# Nanobody design review: a DUF2283 domain-containing protein from Methanobacteriaceae

Target sequence, possibly a single domain of the protein: MTITNSIEWEYDINGDSMFINEMEPYEYKESIEITDDIILDLDVNNKVVALEILDVSEVFGIEKKYIEQYLESIEADIITTDKLISIKALFTFSLDDESVPKVLDETTENDMGLLIPKTHLTTPAYAK

Starting nanobody (VHH), numbered sequentially along the chain: EVQLVESGGGLVQAGGSLRLSCVASGINVGNHYIAWYRQPPGNERDWVATIRRSKTKYADSVKGRFTVSRDNAKNTLYLQMNSLEPEDTATYYCWDLRSKIWGQGTLVTVSS

Structure prediction before any mutation:
């Protein structure tokens, strides 16, 4: 069963870092590094409640001011098996009146054997 | 409640060094994206440096002179500032991305 969470995001242009979190309150427990630049936050029930991206302009190949001004929507799927934790995320930017997709598709080992529900994160529909 | 408290500011001669501290409560500095910012007199806040886990980043104006570090046991972030210039004069703040909380700041004055 897939848990679907509405998210909000904030981009710190000066540090080039983005924090993407569940809109409803949650109790943070721990973080998992998928890569050096991509971190998931888990709540006390092992639900994915946030995604943090470092070096965002380098990750997407987009100038920082465009990230700040033109990011329209975020959708992310987090899928966990006994052996792997995967994230596939779609960031959609509106650049020069075109929708420009940028994809994150990263996988790491599930060394701890965490039982993380399959999760879909999405910005609210009215936001785009 | 999240609180960030900066200290270590003061008056220093150009070329000198200072170490600033940011003591956190309500969060764990080892697991949070925390940044140093500074606000020169009469100007906007400028980013200085960030740390998240083992990754650090610096503004070009401070690279090679400033170093961010942390002590997880003391829940404290440090900013080591070397080769200080008068342009480094500012109130220095730490900021936590997740909670969006700012510290109250510590004043650094660099005289020529």
């Amino acid at each position: 069963m897939t848990i679907t969470n509405s998210i909000e995001w904030e981009y710190d242009i000066n540090g080039d870092s983005m924090f993407i979190n569940e809109m409803e309150p949650y109790e943070y427990k721990e973080s998992i590094e998928i890569t050096d630049d991509i971190i998931l936050d888990l709540d006390v029930n092992n639900k994915v409640v946030a995604l943090e991206i470092l070096d965002v302009s380098e990750v997407f190949g987009i100038e920082k001011k465009y990230i700040e001004q033109y990011l329209e929507s975020i959708e992310a799927d987090i899928i966990t098996t006994d052996k792997l934790i995967s994230i596939k995320a779609l960031f959609t930017f509106s650049l020069d009146d075109e929708s420009v997709p940028k994809v994150l598709d990263e996988t790491t080992e599930n060394d701890m054997g965490l039982l993380i529900p399959k999760t879909h994160l999405t910005t609210p529909a009215y936001a785009k | 409640e999240v609180q960030l408290v900066e200290s270590g500011g003061g008056l220093v001669q150009a070329g000198g060094s200072l170490r600033l501290s940011c003591v956190a409560s309500g969060i764990n500095v080892g697991n949070h994206y925390i940044a140093w910012y500074r606000q020169p007199p009469g100007n906007e806040r400028d980013w200085v440096a960030t740390i998240r886990r083992s990754k650090t980043k610096y503004a070009d104006s401070v690279k090679g002179r400033f170093t961010v570090s942390r002590d997880n046991a003391k829940n404290t972030l440090y900013l080591q500032m070397n080769s200080l210039e008068p342009e480094d004069t500012a109130t220095y703040y730490c900021w936590d991305l997740r909670s969006k909380i700012w510290g109250q700041g510590t004043l650094v004055t660099v005289s020529s």

All structures and binding outcomes here are computed predictions, and none was tested by experiment.

## Step 1: Asn31Ser, Tyr33Gly, Arg53Thr and Arg98Asn

Combining Asn31Ser and Tyr33Gly in CDR1, Arg53Thr in CDR2 and Arg98Asn in CDR3 gave a poorer predicted binder than the start. The edits removed an aromatic ring and two positive charges, but neither nanobody could be placed reliably on the target, so contacts offered no explanation. The starting sequence remained the working design.

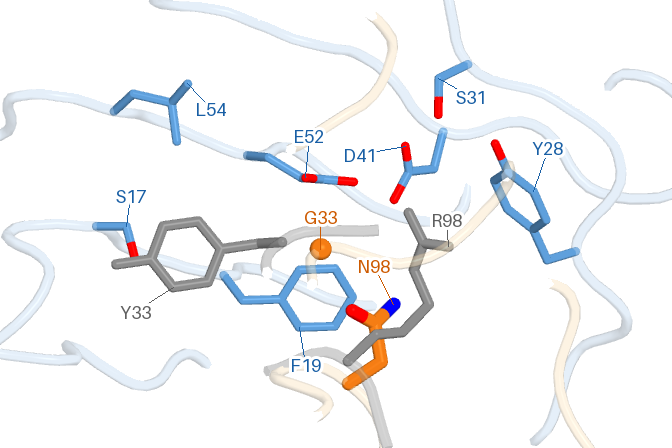
Arg98Asn and Tyr33Gly are shown with old side chains in gray, new ones in orange, and target residues including Ser17, Phe19 and Asp41 in blue. Only one of the repeated predictions is pictured each time, with dashes for its possible hydrogen bonds; only those that persist from model to model count as bonds in the text.

## Step 2: Lys57His and Leu97Gln

With Lys57His in CDR2 and Leu97Gln in CDR3, predicted binding was much stronger, and this became the working design. A well-defined complex emerged, with His57 against target Gly15 and Gln97 against target Phe19. Glycine leaves the backbone accessible, which may suit a flat histidine ring, although neither edit could be credited separately.

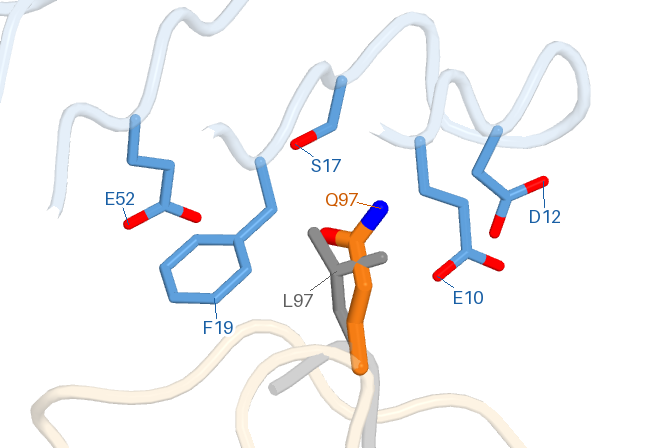
Leu97Gln is shown with target Glu10, Asp12, Ser17, Phe19 and Glu52.

## Step 3: Arg53Ala and Lys100Tyr

Arg53Ala in CDR2 and Lys100Tyr in CDR3 were predicted to diminish binding sharply and were dropped. Arg53 had formed salt bridges with target Glu33 and Asp36 and a hydrogen bond to the latter's backbone, while Lys100 had only grazed target Glu10 and Asn21. Afterward, the nanobody's placement became uncertain. Losing two positive charges against an acidic surface was a plausible cause.

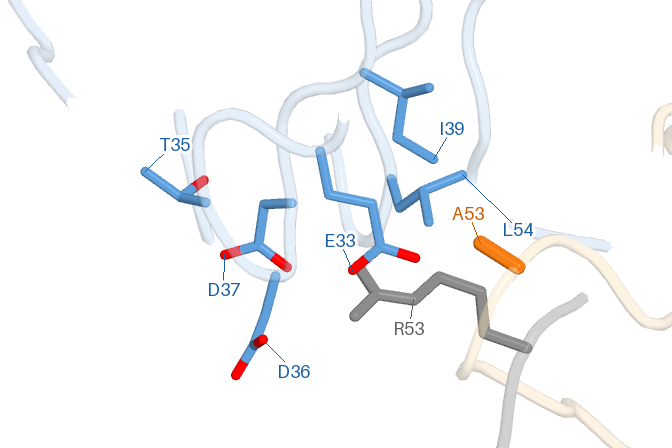
Arg53Ala appears with target residues including Glu33, Asp36 and Ile39.

## Step 4: Ser54Arg

Ser54Arg in CDR2 was computed to be unfavorable, leaving the working design unchanged. Ser54 had made no lasting contact, whereas Arg54 formed salt bridges with target Glu33 and Asp36. Neighboring Arg53, however, lost its hold on target Asp36 and settled against target Ile39. Binder Asn31 also gained a hydrogen bond to target Tyr28. The adjacent arginines may have competed for one acidic patch.

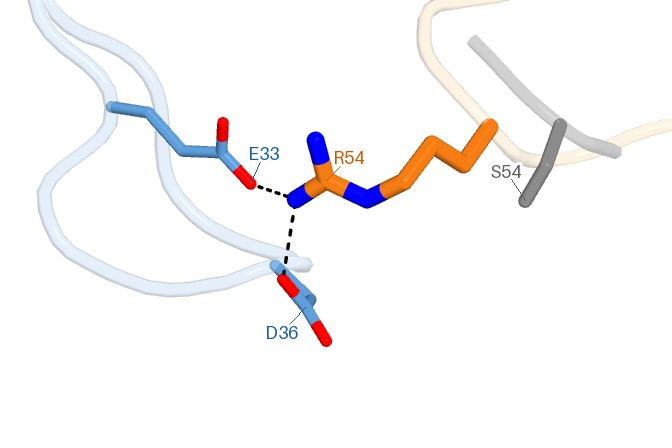
Ser54Arg is drawn with target Glu33 and Asp36.

## Step 5: Tyr33Arg and Arg98Glu

Tyr33Arg in CDR1 with Arg98Glu in CDR3 made a far poorer predicted binder, which was set aside. Tyr33 had rested on target Asp12, Gly15 and Ser17, hydrogen bonding to Asp12 and the Gly15 backbone. Arg98 had lain against target Phe19, Tyr28 and Asp41 and formed salt bridges with Asp41 and Glu52. The variant had no dependable binding mode. Repulsion between Glu98 and those carboxylates was a possible reason, as was loss of the tyrosine.

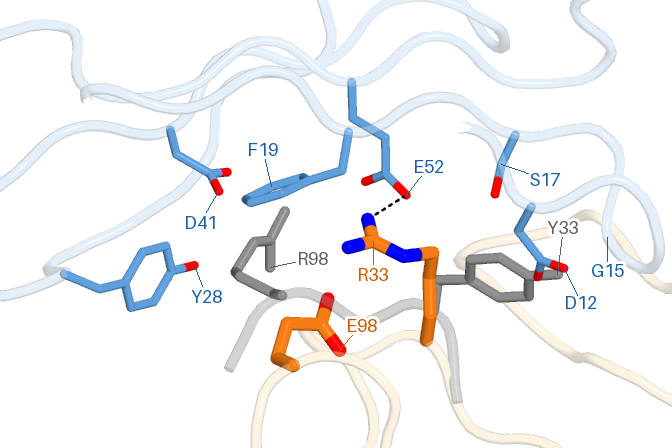
Tyr33Arg and Arg98Glu appear with target residues including Asp12, Phe19, Asp41 and Glu52.

## Step 6: Arg53Leu and Ser54Arg

Pairing Arg53Leu with Ser54Arg was predicted to boost binding, and both CDR2 edits were carried forward. Arg54 took over the salt bridges that Arg53 had made with target Glu33 and Asp36, while Leu53 nestled against target Glu33, Ile39 and Leu54. Binder Arg98 lost its packing against target Asp41 but kept that salt bridge.

This variant differed from that of step 4 only at position 53, so leucine was the better neighbor for Arg54. The likely reason was a division of labor, with one side chain covering a hydrophobic patch and the other pairing with the acids.

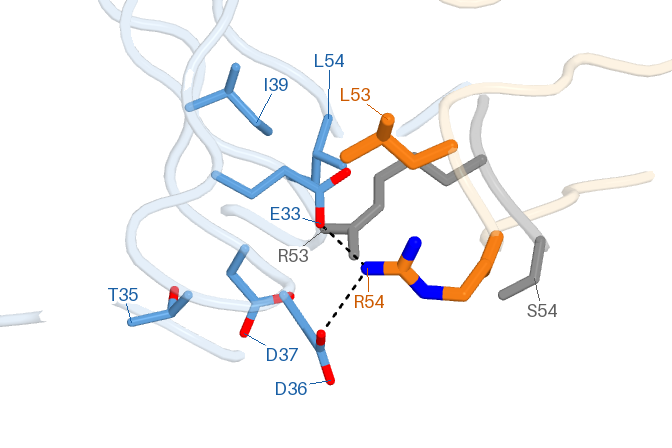
Arg53Leu and Ser54Arg are shown with target residues including Glu33, Asp36, Ile39 and Leu54.

## Step 7: Arg98Lys

Predicted binding became much stronger with Arg98Lys in CDR3, which joined the working design. Lysine retained the contact with target Phe19 and the salt bridge to Asp41, gave up target Tyr28, and added a salt bridge to target Glu52. Binder Arg52 meanwhile stopped packing against that glutamate. Since the charge was unchanged, lysine's smaller tip may simply have fitted this site better.

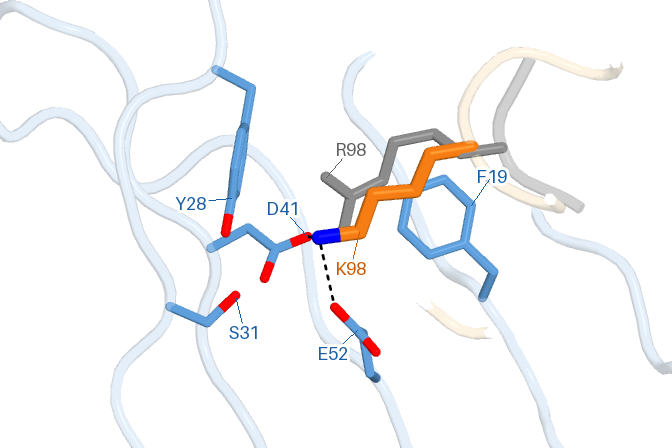
Arg98Lys is drawn with target Phe19, Tyr28, Ser31, Asp41 and Glu52.

## Step 8: Gly30Glu, Tyr33Glu, Ile34Met and Ser99Asn

Gly30Glu, Tyr33Glu and Ile34Met in CDR1, with Ser99Asn in CDR3, produced a better predicted binder, and all four were kept. Positions 30, 34 and 99 had no persistent target contact before or after. Binder Glu33 exchanged the tyrosine's packing and hydrogen bonds for a hydrogen bond to target Ser17, and sat near the like charges of target Asp12 and Glu52.

Elsewhere, Arg52 regained its packing against target Glu52 as Lys98 lost its salt bridge there. His57 switched its hydrogen bond from target Asp55 to the Gly15 backbone, and Gln97 moved from target Phe19 to Asp12. Given the apparent repulsion, these contacts did not clearly explain the gain.

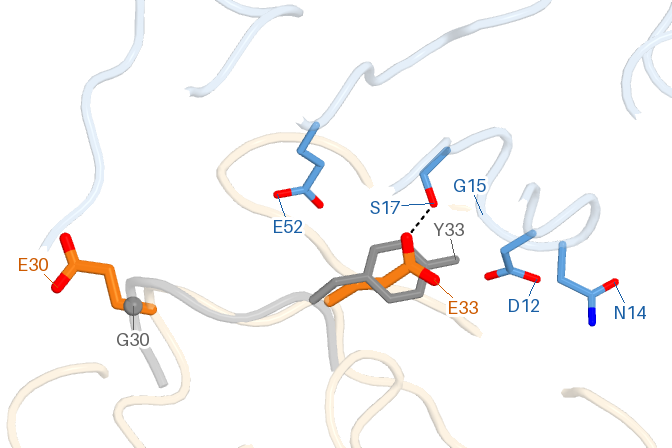
Tyr33Glu and Gly30Glu appear with target Asp12, Asn14, Gly15, Ser17 and Glu52.

## Step 9: Arg52His, His57Asn, Gln97Tyr and Lys98Arg

Arg52His and His57Asn in CDR2, with Gln97Tyr and Lys98Arg in CDR3, were computed to be highly unfavorable as a set and were discarded. His52 still touched target Leu54 but replaced the salt bridge to target Glu52 with a hydrogen bond. Asn57 preserved the contacts with target Gly15, Tyr97 additionally reached target Glu10, and Arg98 added target Tyr28 and Glu52. Losing the charge at position 52 and reversing step 7 may have outweighed the new contacts.

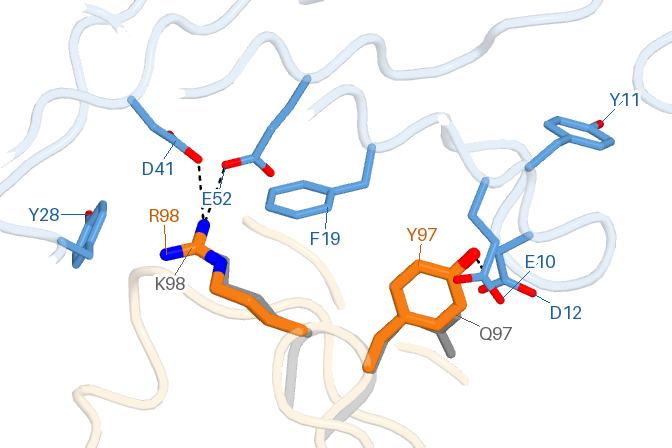
Lys98Arg and Gln97Tyr are shown with target residues including Glu10, Phe19, Tyr28 and Asp41.

## Step 10: Arg52Asp

Arg52Asp alone made predicted binding far weaker, so arginine stayed in this CDR2 position. Asp52 kept contact with target Leu54 but lost the packing and salt bridge with target Glu52. Binder Lys55 also let go of target Asp37 and Leu54. Lys98 picked up target Glu52 and Arg54 engaged target Asp36 more closely, without compensating. This acidic site appeared to favor a long, positive side chain.

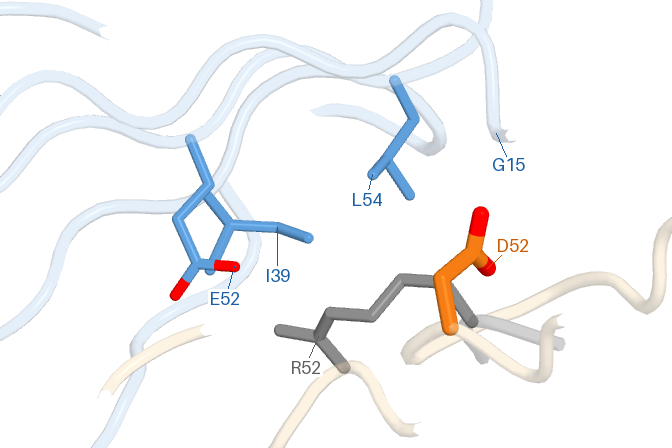
Arg52Asp is drawn with target Gly15, Ile39, Glu52 and Leu54.

## Step 11: Asn31Gly, Glu33Asn, Leu53Phe and Arg54Lys

Asn31Gly and Glu33Asn in CDR1, with Leu53Phe and Arg54Lys in CDR2, were predicted to diminish binding greatly, and none was kept. Gly31 lost the hydrogen bond to target Tyr28, while Asn33 retained the one to target Ser17 without the like-charge contacts. Phe53 touched target Ser31 and Ile39, and Lys54 paired only with target Asp36, so both positions abandoned target Glu33. That loss may have contributed, despite gains that included a salt bridge from Arg52 to target Asp41.

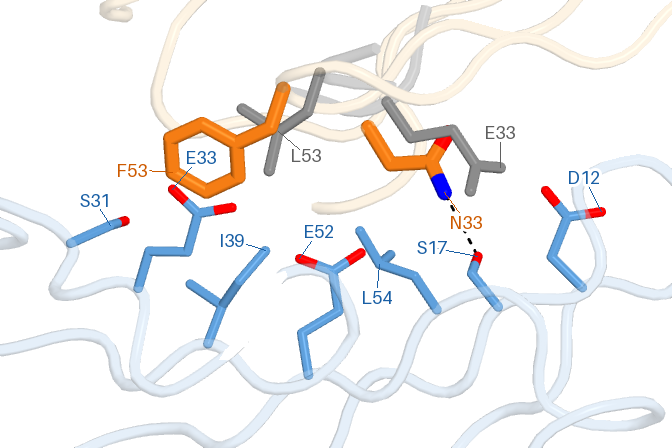
Glu33Asn and Leu53Phe appear with target residues including Ser17, Ser31, Glu33 and Ile39.

## Step 12: Thr50Ile and Arg54Thr

The CDR2 edits Thr50Ile and Arg54Thr yielded a much poorer predicted binder and were not adopted. Ile50 extended threonine's contact with target Gly15 to Asn14, but Thr54 made no stable contact. Losing the salt bridges to target Glu33 and Asp36 probably cost more than the added packing returned.

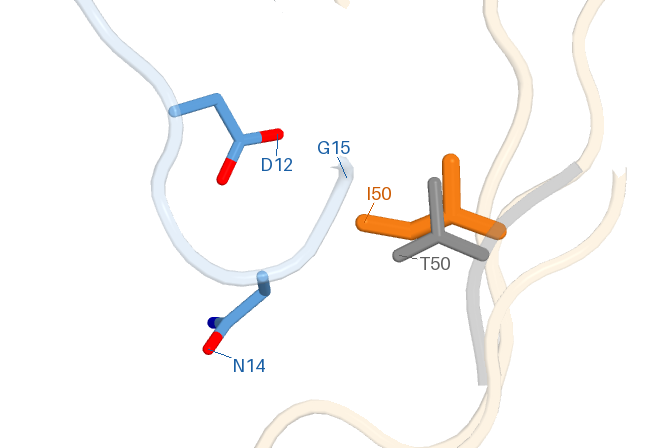
Thr50Ile is shown with target Asp12, Asn14 and Gly15.

## Step 13: Thr50Asp and Arg54His

Predicted binding was far weaker with Thr50Asp and Arg54His, and the working design stood. Asp50 hydrogen bonded to the backbone of target Gly15, a bond His57 lost, and brought negative charge near target Asp12. His54 did not replace arginine's salt bridges, and Leu53 shifted from target Ile39 to Leu54. As in step 12, removing Arg54 was a likely cost, though it was not tested alone.

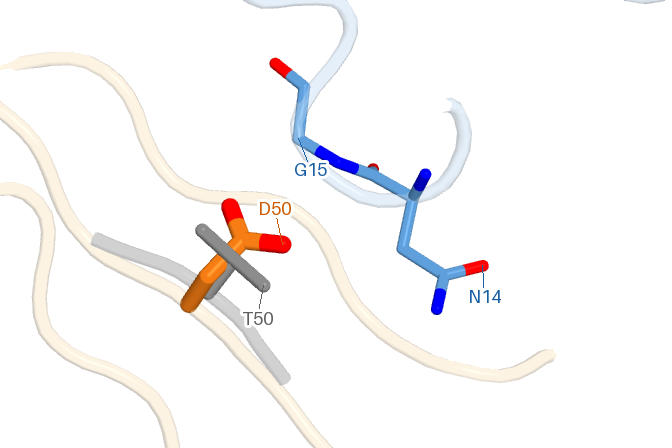
Thr50Asp is drawn with target Asn14 and Gly15.

## Step 14: His57Tyr

His57Tyr in CDR2 was computed to be strongly unfavorable, so histidine was retained. Tyrosine still lay against target Gly15 but hydrogen bonded to target Asp55 instead of the glycine backbone. Binder Arg52 lost its packing against target Glu52, and binder Glu33 no longer sat near that acid. The larger ring may have disturbed the fit of the surrounding residues.

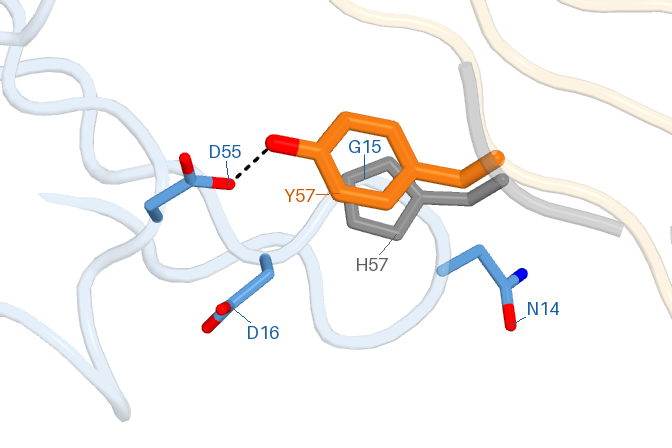
His57Tyr appears with target Asn14, Gly15, Asp16 and Asp55.

## Step 15: Lys55Asn and Gln97His

Lys55Asn in CDR2 and Gln97His in CDR3 were predicted to diminish binding severely and were rejected. Lys55 had formed salt bridges with target Asp37 and Asp55 while lying along target Leu54 and Asp55, and Gln97 had touched target Asp12. The edited nanobody could not be positioned with confidence. A short, neutral asparagine could not replace those bridges, although His97 may also have contributed.

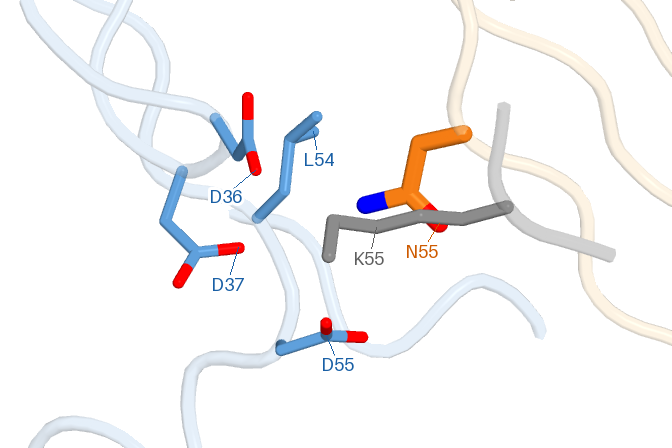
Lys55Asn is shown with target Asp36, Asp37, Leu54 and Asp55.

## Step 16: Leu53Tyr and His57Trp

Leu53Tyr and His57Trp in CDR2 made a far poorer predicted binder and were left out. Tyr53 preserved leucine's contacts with target Glu33 and Ile39. Trp57 kept the packing and backbone hydrogen bond at target Gly15 and added target Leu54 and Asp55. Binder Arg52 gained a hydrogen bond to target Ser31 but, as in step 14, lost its packing against target Glu52. The contacts did not readily explain so large a decline, though the bulkier rings may have strained the fit.

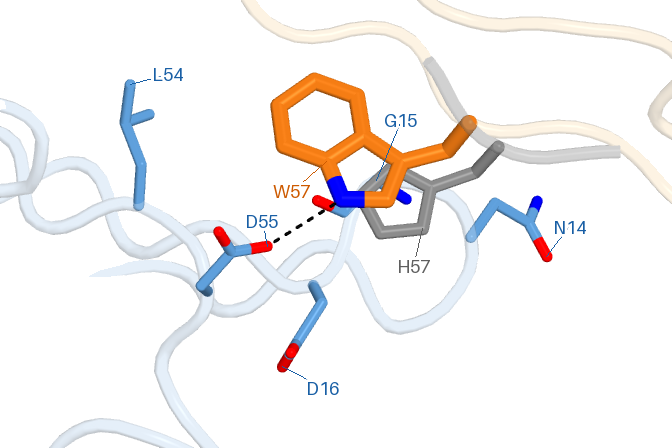
His57Trp is drawn with target Asn14, Gly15, Asp16, Leu54 and Asp55.

## The resulting design

The best predicted binder came from step 8 and was far ahead of the start. It carried Gly30Glu, Tyr33Glu, Ile34Met, Arg53Leu, Ser54Arg, Lys57His, Leu97Gln, Arg98Lys and Ser99Asn, and its interface was modelled with confidence.

Final sequence: EVQLVESGGGLVQAGGSLRLSCVASGINVENHEMAWYRQPPGNERDWVATIRLRKTHYADSVKGRFTVSRDNAKNTLYLQMNSLEPEDTATYYCWDQKNKIWGQGTLVTVSS

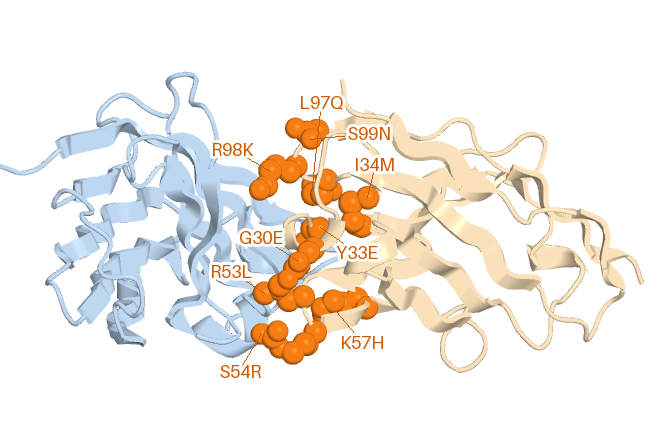
The whole complex is shown with the target in pale blue, the binder in pale orange, and side chains that differ from the start as orange spheres.

## What the predictions favored

The predictions favored long, positive side chains matched to particular target acids, chiefly from CDR2. Arg52 paired with target Glu52, Arg54 with target Glu33 and Asp36, and Lys55 with target Asp37 and Asp55. In CDR3, Lys98 met target Asp41 and Phe19, and Lys100 paired with target Glu10. Single edits supported arginine over aspartate at 52 and lysine over arginine at 98, while the evidence for keeping Arg54 and Lys55 came from combined edits.

Between these charges, moderately sized residues were favored: Leu53 against target Ile39 and Glu33, and Thr50 and His57 against target Gly15. Binder Asn31, Glu33, Trp47 and Gln97 completed the interface at target Tyr28, Ser17, Asn14 and Asp12, respectively, although their individual value was not established.

The predictions argued against removing the positive charges at 52, 54, 55 or 98, placing arginines at both 53 and 54, or enlarging the ring at 57. Aromatic residues at 53 also fared poorly, though they were tried only alongside other edits. Added contacts often accompanied weaker predicted binding, so preserving the charge pairs and the fit around them appeared to matter more than touching more of the target.